User: The target is a DUF4154 domain-containing protein from Chromatiaceae, possibly just one domain of it.

Target sequence: MFDAPTRGRIGRALWLALCLTCVALPGTAGESADLTRGLKVAYLYNFTRFVEWPRQAAEVPFVIAVIGDDPLAAALRQLEREGRRVGAAPIRIVQADAVAQIGDARILFVGTAAAARLPAILEAVADRPVLLVGDSPGFVGHGVAINFFLKPDILGEGERLRFAIDPRALQGRGLKVSSRLYDVAELVR

Starting nanobody, numbered sequentially along the chain: DVQLVESGGGLVQPGGSLRLSCAYSGSTSGIFSRDWYRQAPGKERELVAGIWNLPNSPADSTNYADSVKGRFTISRDSAKNTVYLQMNSLKPEDTAVYYCNADKVIPNSVASYWGQGTQVTVSS

Backbone model:
């Protein structure tokens, strides 16, 4: 209880030089993808701080489910392993093959491998307090509330991760979204 | 690779004030969250206050636990690489070890860095 959080798990993270503000290097696409995935983890975690879900019983896990992006699911498990919480709720990561496996997910990430199934996913979670997030072209305007995309940097040699919000996709889900999140997003009308 | 050092803890009477400081050093690029947590004996560690921004956002945002709203204020001095927690109107229930924390983007994940903690005791 009294031990400082272990620095060993944290102090071994030496990944500093590959921020998205750097021009992408030739032959380093894997490293750029790895940094982009880290940014998606950070964004998904921050969304829990800018979005308010309807209250739930104490100690019920805050589930982040992922369909169609196994590498992102694996990256998100660091939050679970670090014991991170949303309020009193421990974060739990669910890697699902189908929407029936997501349980009481509060965030559902739909990856590109599951993009064709989006209509069925939307029907299965209709009116539930689930924040739908994706990163496929065209998800905005088709029911996904938040969608990541890459925007070319100033010199056009690199890309920056951004996201769009579609307020209409939040209707009927009982979610309250901070104005701060709208300020940094691209708004879909 | 990020070091955090807390200071400012101590013994104080109910109704009193303390100011905690957290000095950050090392490789601080990519930090998106700077938080204070506390852990009282026999309880889970809880977020007290945080200063957050989304990656690549120019704006910071703050958040507070309901139990400390109106009494505690988190602030940051970027020139000194220091985050402060001003704690006013202290109650016995605020007795805990207070930890500062930073979260940083890394390839394929995020990394969390913690200080060693500073004791705050509110006792009559």
């Amino acid at each position: 209880m009294f031990d400082a959080p272990t620095r060993g798990r944290i102090g071994r993270a030496l990944w500093l030089a590959l921020c998205l503000t750097c021009v992408a290097l030739p032959g380093t696409a894997g490293e750029s993808a790895d940094l982009t995935r880290g940014l998606k983890v950070a964004y998904l975690y921050n969304f829990t701080r800018f979005v308010e879900w309807p209250r739930q019983a104490a100690e019920v896990p805050f589930v982040i489910a992922v369909i169609g992006d196994d590498p992102l699911a694996a990256a998100l498990r660091q939050l679970e392993r670090e014991g991170r919480r949303v309020g009193a709720a421990p974060i739990r990561i669910v890697q699902a093959d189908a929407v029936a496996q997501i349980g009481d997910a509060r965030i559902l990430f739909v990856g590109t491998a599951a993009a064709a199934r989006l209509p069925a996913i939307l029907e299965a979670v209709a009116d539930r307090p689930v924040l739908l997030v994706g990163d496929s072209p065209g998800f905005v305007g088709h029911g996904v509330a938040i969608n990541f995309f890459l925007k070319p940097d100033i010199l056009g040699e690199g890309e920056r991760l951004r996201f769009a919000i579609d307020p209409r996709a939040l209707q009927g889900r009982g979610l309250k979204v901070s104005s701060r999140l709208y300020d940094v997003a691209e708004l879909v009308r | 690779d990020v070091q955090l050092v807390e200071s400012g803890g101590g013994l104080v009477q109910p109704g009193g004030s303390l100011r905690l400081s957290c000095a950050y050093s090392g490789s601080t690029s990519g930090i998106f969250s700077r938080d204070w947590y506390r852990q009282a004996p026999g309880k889970e560690r809880e977020l007290v206050a945080g200063i957050w921004n989304l990656p690549n956002s120019p704006a910071d945002s703050t958040n507070y636990a309901d139990s400390v709203k109106g009494r505690f204020t988190i602030s940051r001095d970027s020139a000194k690489n220091t985050v402060y927690l001003q704690m006013n109107s202290l109650k016995p229930e605020d007795t805990a070890v207070y930890y500062c924390n930073a979260d940083k983007v890394i390839p394929n994940s995020v990394a969390s860095y913690w200080g060693q903690g500073t004791q705050v005791t509110v006792s009559s």

Expert: Every structure and every effect on binding here comes from a computer model's assessment of the interface, and none is measured.

User: What does L54H/A111E do to the nanobody?

Expert: It is predicted to be neutral, so the start remains the running best. In CDR2, L54 lies against the target's Y43, N46, F50 and V184, whereas the more polar H54 keeps only V184. The pose shifts: binder P55 loses target L39 and its backbone hydrogen bond to Y43, while binder W52 leaves R49 for Y43, N46 and L181, which may compensate. In CDR3, position 111 only grazes target R84 as either residue.

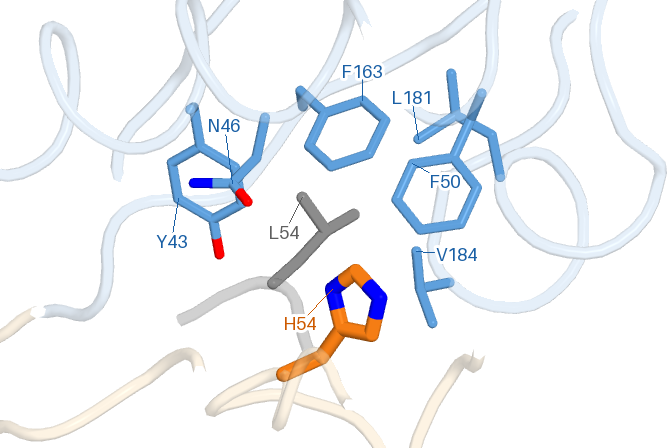
L54H beside target Y43, N46, F50 and V184, with the old side chain gray, the new one orange and target residues blue. The close-ups each come from a single predicted structure, whose polar contacts are dashed; the discussion ignores those that don't recur across predictions.

User: How does F32L/A111P compare with the start?

Expert: Predicted binding is reduced, and both edits are dropped. The F32 ring in CDR1 covers target A42, Y45 and N46, while the smaller leucine touches A42 and Y43. P111 only brushes target Q78, E82 and R84. The pose moves, and binder L54 comes away from target N46 and F50. Losing the ring could explain this, but so could a proline constraining CDR3.

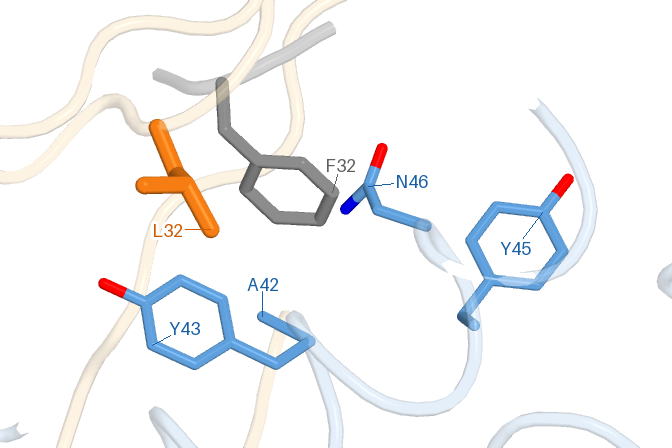
F32L with target A42, Y43, Y45 and N46.

User: And S27F/Y113W?

Expert: Predicted binding is unchanged, so the start stands. Neither position 27 in CDR1 nor 113 in CDR3 holds a steady contact with the target before or after, so the larger aromatics seem to have nothing to grip. Binder P55 loses target L39 and binder N108 loses a hydrogen bond to D34, at no evident cost.

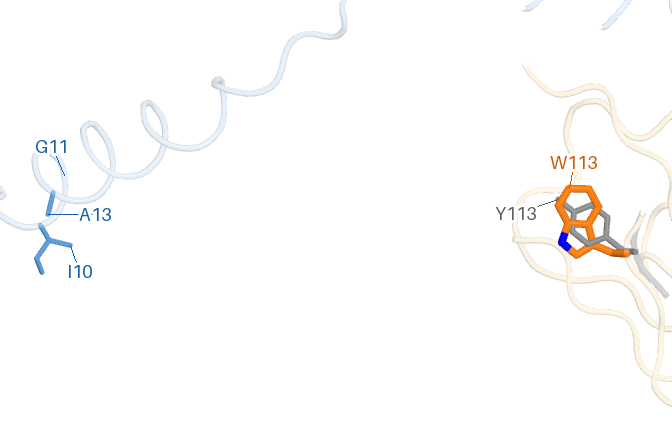
Y113W with target I10, G11 and A13.

User: What about G30L/L54F?

Expert: This variant is predicted to bind more tightly and becomes the running best. F54 keeps leucine's contacts with target Y43, N46, F50 and V184 and extends to F47, F163 and L181. A flat, nonpolar ring suits such an aromatic and aliphatic pocket. In CDR1, L30 just skims target L35, where glycine had no steady contact. The contacts point to F54 as the likelier contributor, though the edits are not separated.

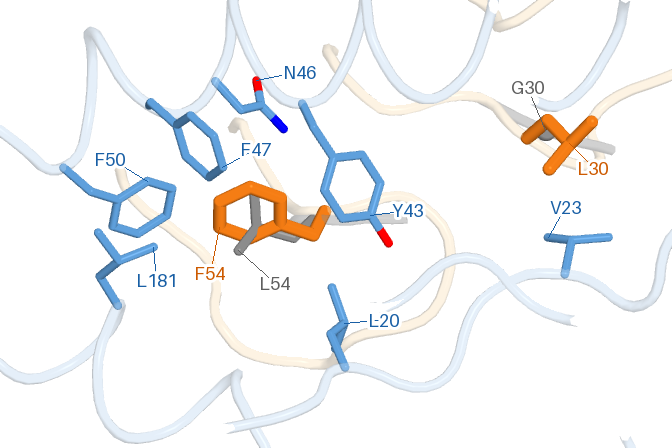
L54F and G30L, with target residues including Y43, N46, F47, F50 and L181.

User: On that background, what comes of P107Y/S109Y?

Expert: It is inferior by the score and is set aside. In CDR3, P107 rests on target D34, but Y107 only glances off D34, L35 and G38. Y109 lies against target Q78 and gives up serine's hydrogen bond to the A75 backbone. Between them, binder N108 loses hydrogen bonds to D34 and R37, although binder V110 gains a backbone bond to Q78. The bulky rings may unsettle the loop's fit against the helices.

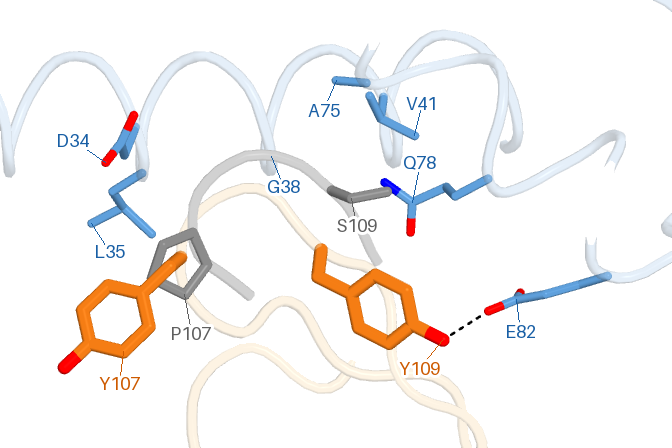
S109Y and P107Y with target D34, L35, G38, A75 and Q78.

User: How does V105R/S112Y fare?

Expert: It is predicted to be strongly deleterious, and the running best stays. Beforehand, V105 in CDR3 sits against target G38 and L39, and S112 against E82. The variant cannot be placed reliably, so its contacts are unknown. A long, charged arginine seems ill suited to the close, nonpolar spot at 105, but the tyrosine may also contribute.

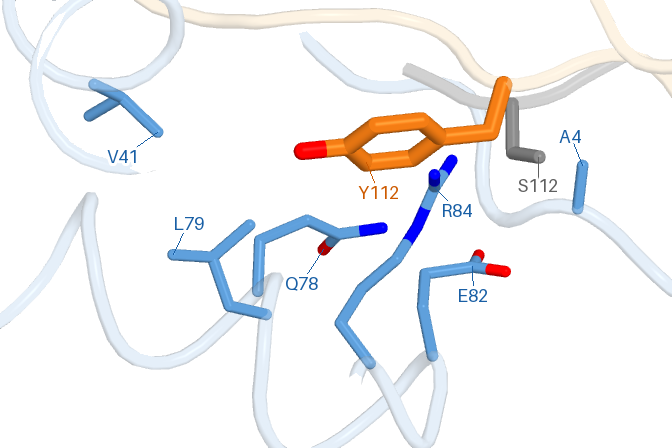
S112Y with target Q78, L79, E82 and R84.

User: What happens with N53D/F54I in CDR2?

Expert: The variant is level by the score and is not adopted. N53 makes a backbone hydrogen bond to target N46, which D53 hardly reaches. I54 retains only V184 from the phenylalanine's pocket. Binder P55 also loses target L39, and binder S109 its bond to A75. The contacts do not explain why these losses cost so little, and they caution against treating F54 as essential.

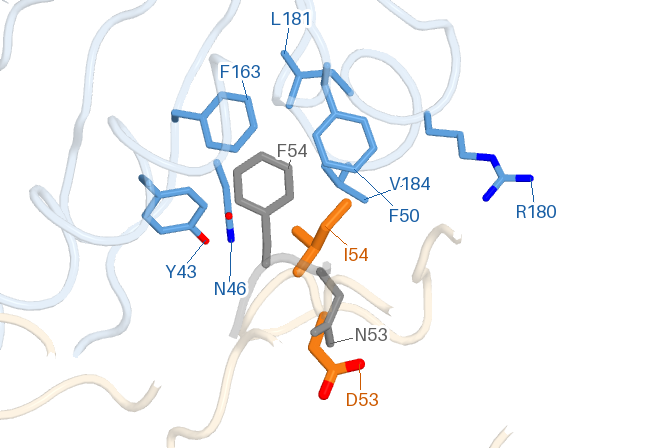
F54I and N53D with target Y43, N46, F50, F163, L181 and V184.

User: What is the effect of N56G/N108R?

Expert: Predicted binding is about the same, leaving the running best as it is. N56 in CDR2 has only a fleeting contact with target Y43, and glycine has no steady one. In CDR3, R108 exchanges asparagine's hydrogen bonds to target D34 and R37 for a salt bridge with D34, while preserving the backbone-to-backbone bond and packing there. Binder S109 also settles against A75. It looks like an even trade of polar interactions.

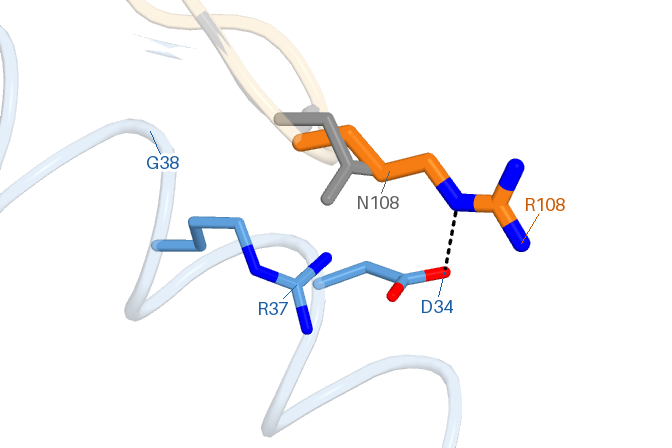
N108R with target D34, R37 and G38.

User: And D103S/S109I, both in CDR3?

Expert: This pair is predicted to be neutral and is not kept. The salt bridge from D103 to target R84 becomes a hydrogen bond from serine. I109 has no hydroxyl to bond with the target's A75 backbone and leans on Q78 instead. Neither the charge at 103 nor the hydroxyl at 109 appears indispensable.

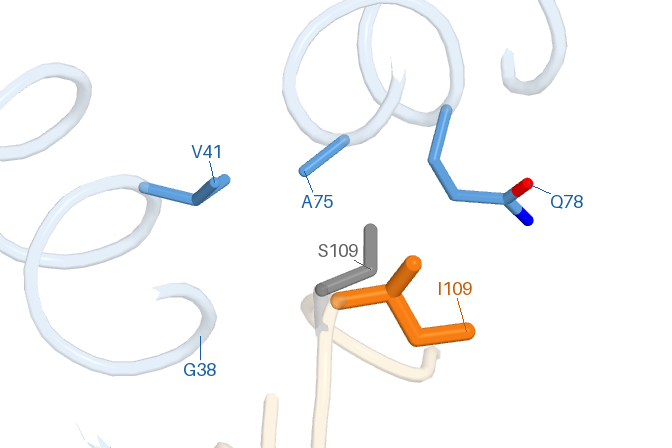
S109I with target G38, V41, A75 and Q78.

User: What does N108H do alone?

Expert: Predicted binding is unchanged, and asparagine stays. Histidine maintains the backbone bond and packing with target D34 and the hydrogen bond to R37, losing only the additional bond to D34. Nearby, binder V110 swaps target A42 for Q78. The polar ring seems able to do most of asparagine's job.

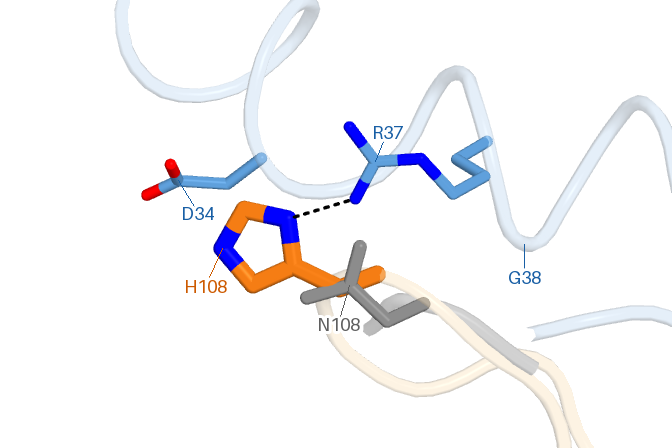
N108H with target D34, R37 and G38.

User: How about N53Y/I106P?

Expert: The variant is predicted to bind far more weakly and is discarded. In the running best, N53 bonds to target N46 through the backbone, and I106 in CDR3 is only loosely near D34, L35 and G38. No dependable pose emerges after the edits. Tyrosine might crowd CDR2, or a proline directly before binder P107 might distort CDR3, and the two possibilities cannot be told apart.

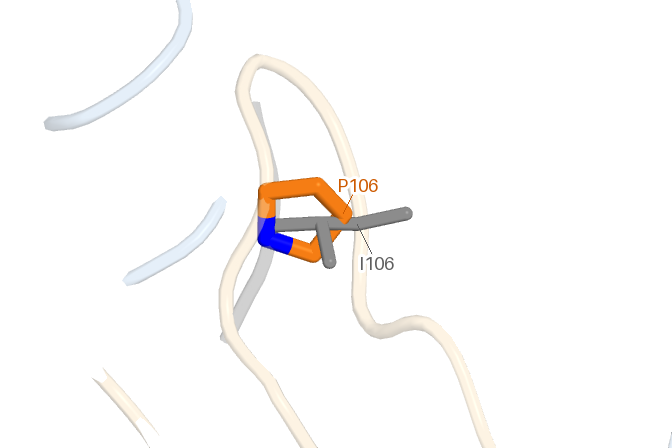
I106P, with no target residue near enough to be drawn.

User: What does V105F do by itself?

Expert: Predicted binding is greatly reduced, so valine is retained. V105 fits against target G38 and L39, and with phenylalanine the model finds no trustworthy arrangement of the complex. Glycine lets a partner come very close to a helix, probably leaving room for valine but not a ring. This single edit suggests that size matters here even for a nonpolar side chain, which also fits the V105R variant.

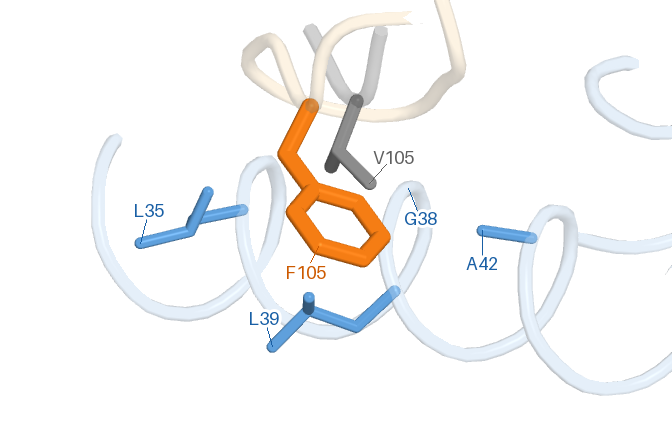
V105F with target L35, G38, L39 and A42.

User: What is the result for I106F/N108L?

Expert: It is far inferior by the score, and neither edit is carried forward. F106, like isoleucine, only brushes target D34, L35 and G38. L108 keeps the backbone bond to D34 and lies against D34, R37 and A75, but its side chain cannot hydrogen bond. The pose shifts, and binder S109 loses its bond to A75. Since arginine and histidine are tolerated at 108, lost polarity is a plausible cause, though F106 could also disturb the loop.

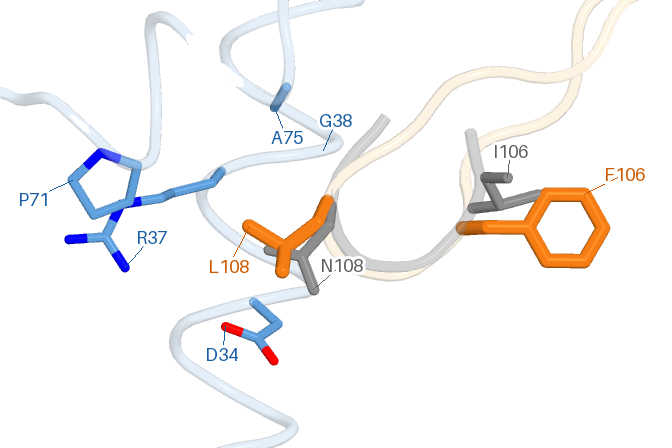
N108L and I106F with target D34, R37, G38 and A75.

User: And N53T?

Expert: It is predicted to be beneficial, and it joins G30L/L54F in the running best. Threonine makes the same backbone hydrogen bond to target N46 as asparagine, so the contacts do not account for the gain. Its compact, branched side chain may help hold CDR2 in a suitable shape.

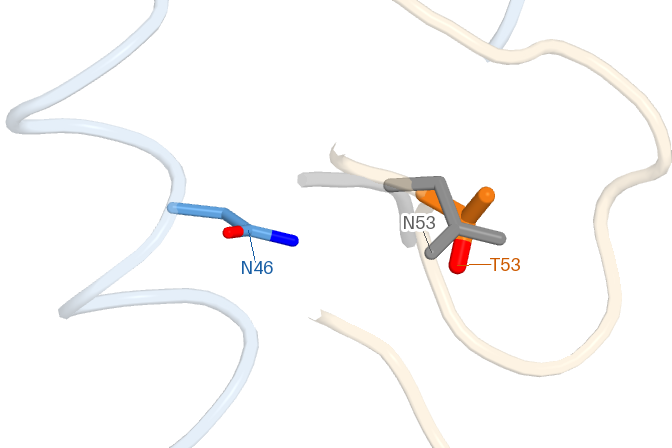
N53T with target N46.

User: From there, what does L30V/W52D do?

Expert: Predicted binding is essentially unchanged, so the edits are left out. Position 30 stays marginal, grazing target L39 instead of L35. In CDR2, W52 lies against target R49 and F50, while D52 gives up F50 and forms a salt bridge with R49. Binder D35 and Y37 newly engage target R84, and binder D60 pairs with R180. Against that, binder S33 loses its bond to R49, F54 loses F163, and P55 loses its backbone bond to Y43. Gains and losses may cancel.

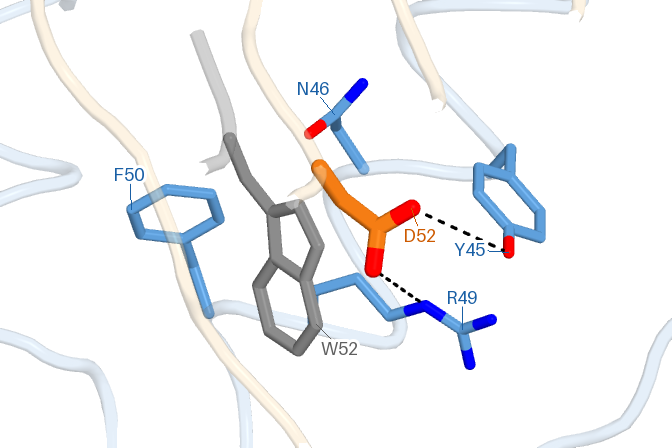
W52D with target Y45, N46, R49 and F50.

User: How does P55V/D103Q turn out?

Expert: The pair is predicted to be deleterious and is dropped. P55 in CDR2 rests on target L39 and Y43, with a backbone bond to Y43, whereas valine scarcely meets Y43 and R160. Q103 replaces the salt bridge with packing on target Y45 and R84. Binder Y37 and N101 gain bonds to R84, but binder F32 loses Y45, T53 its bond to N46, and S57 its contact with V184. Proline's rigidity may support CDR2, or the longer glutamine may intrude near Y45.

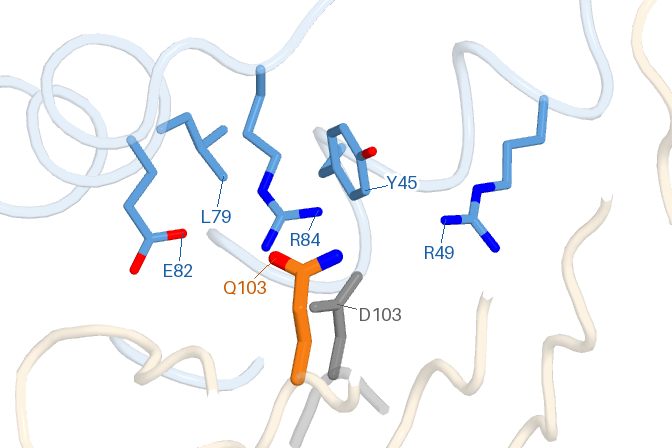
D103Q with target Y45, R49, E82 and R84.

User: What about W52Q/D103G?

Expert: Predicted binding is improved, making this the running best. Q52 stays against target R49 without tryptophan's F50 contact, and G103 hardly touches R84. The binder's D35 now forms the salt bridge with R84, its D60 pairs with target R180, and its S109 rests on A75, while its S33 loses a bond to R49. Smaller side chains may let the surfaces settle together differently. However, both new salt bridges also appear in the neutral L30V/W52D, so they are not the whole explanation, and neither edit can be credited alone.

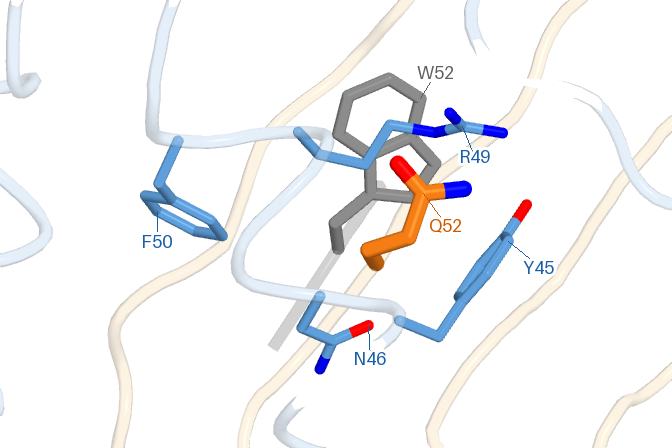
W52Q with target Y45, N46, R49 and F50.

User: Which design is best overall?

Expert: The one carrying G30L/W52Q/N53T/L54F/D103G. It is predicted to bind much more tightly than the start, with a confidently modelled interface.

Its sequence: DVQLVESGGGLVQPGGSLRLSCAYSGSTSLIFSRDWYRQAPGKERELVAGIQTFPNSPADSTNYADSVKGRFTISRDSAKNTVYLQMNSLKPEDTAVYYCNAGKVIPNSVASYWGQGTQVTVSS

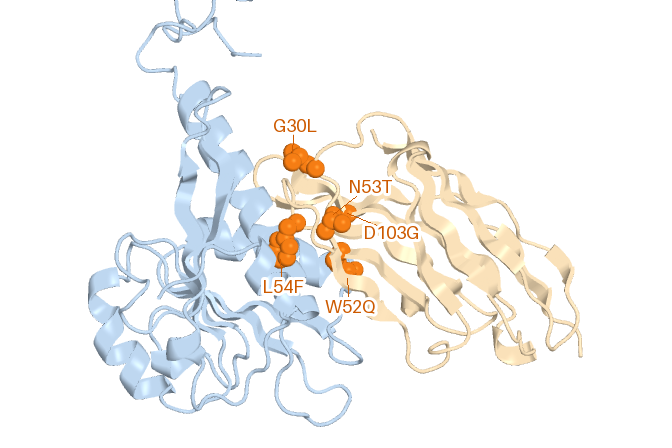
The final complex, with the target pale blue, the binder pale orange and side chains that differ from the start as orange spheres.

User: So what does this target want from a binder?

Expert: The predictions favor a close, mostly nonpolar fit along the target helix running through G38, L39, A42 and Y43, with polar contacts around it. Binder V105 against G38 and L39 is the clearest case for a small nonpolar side chain. F32 covers target A42 and Y45, P55 covers L39 and Y43, and V110 sits by V41 and A42. Phenylalanine at binder 54 fills the pocket of target Y43, F47, F50, F163, L181 and V184 most fully, although a variant with isoleucine scores similarly. Threonine is favored beside it at 53.

At the edges, the predictions favor a polar residue at binder 108 facing target D34 and R37, and the best design has binder aspartates 35 and 60 meeting target R84 and R180. Glutamine at 52 and glycine at 103 are favored as a pair.

The main thing to avoid is bulk at binder 105. Variants that replace F32, P55 or I106, or put tyrosines at 107 and 109, are also disfavored, though each involves paired edits. Larger aromatics at 27 and 113, which have no steady target contact, bring no predicted gain.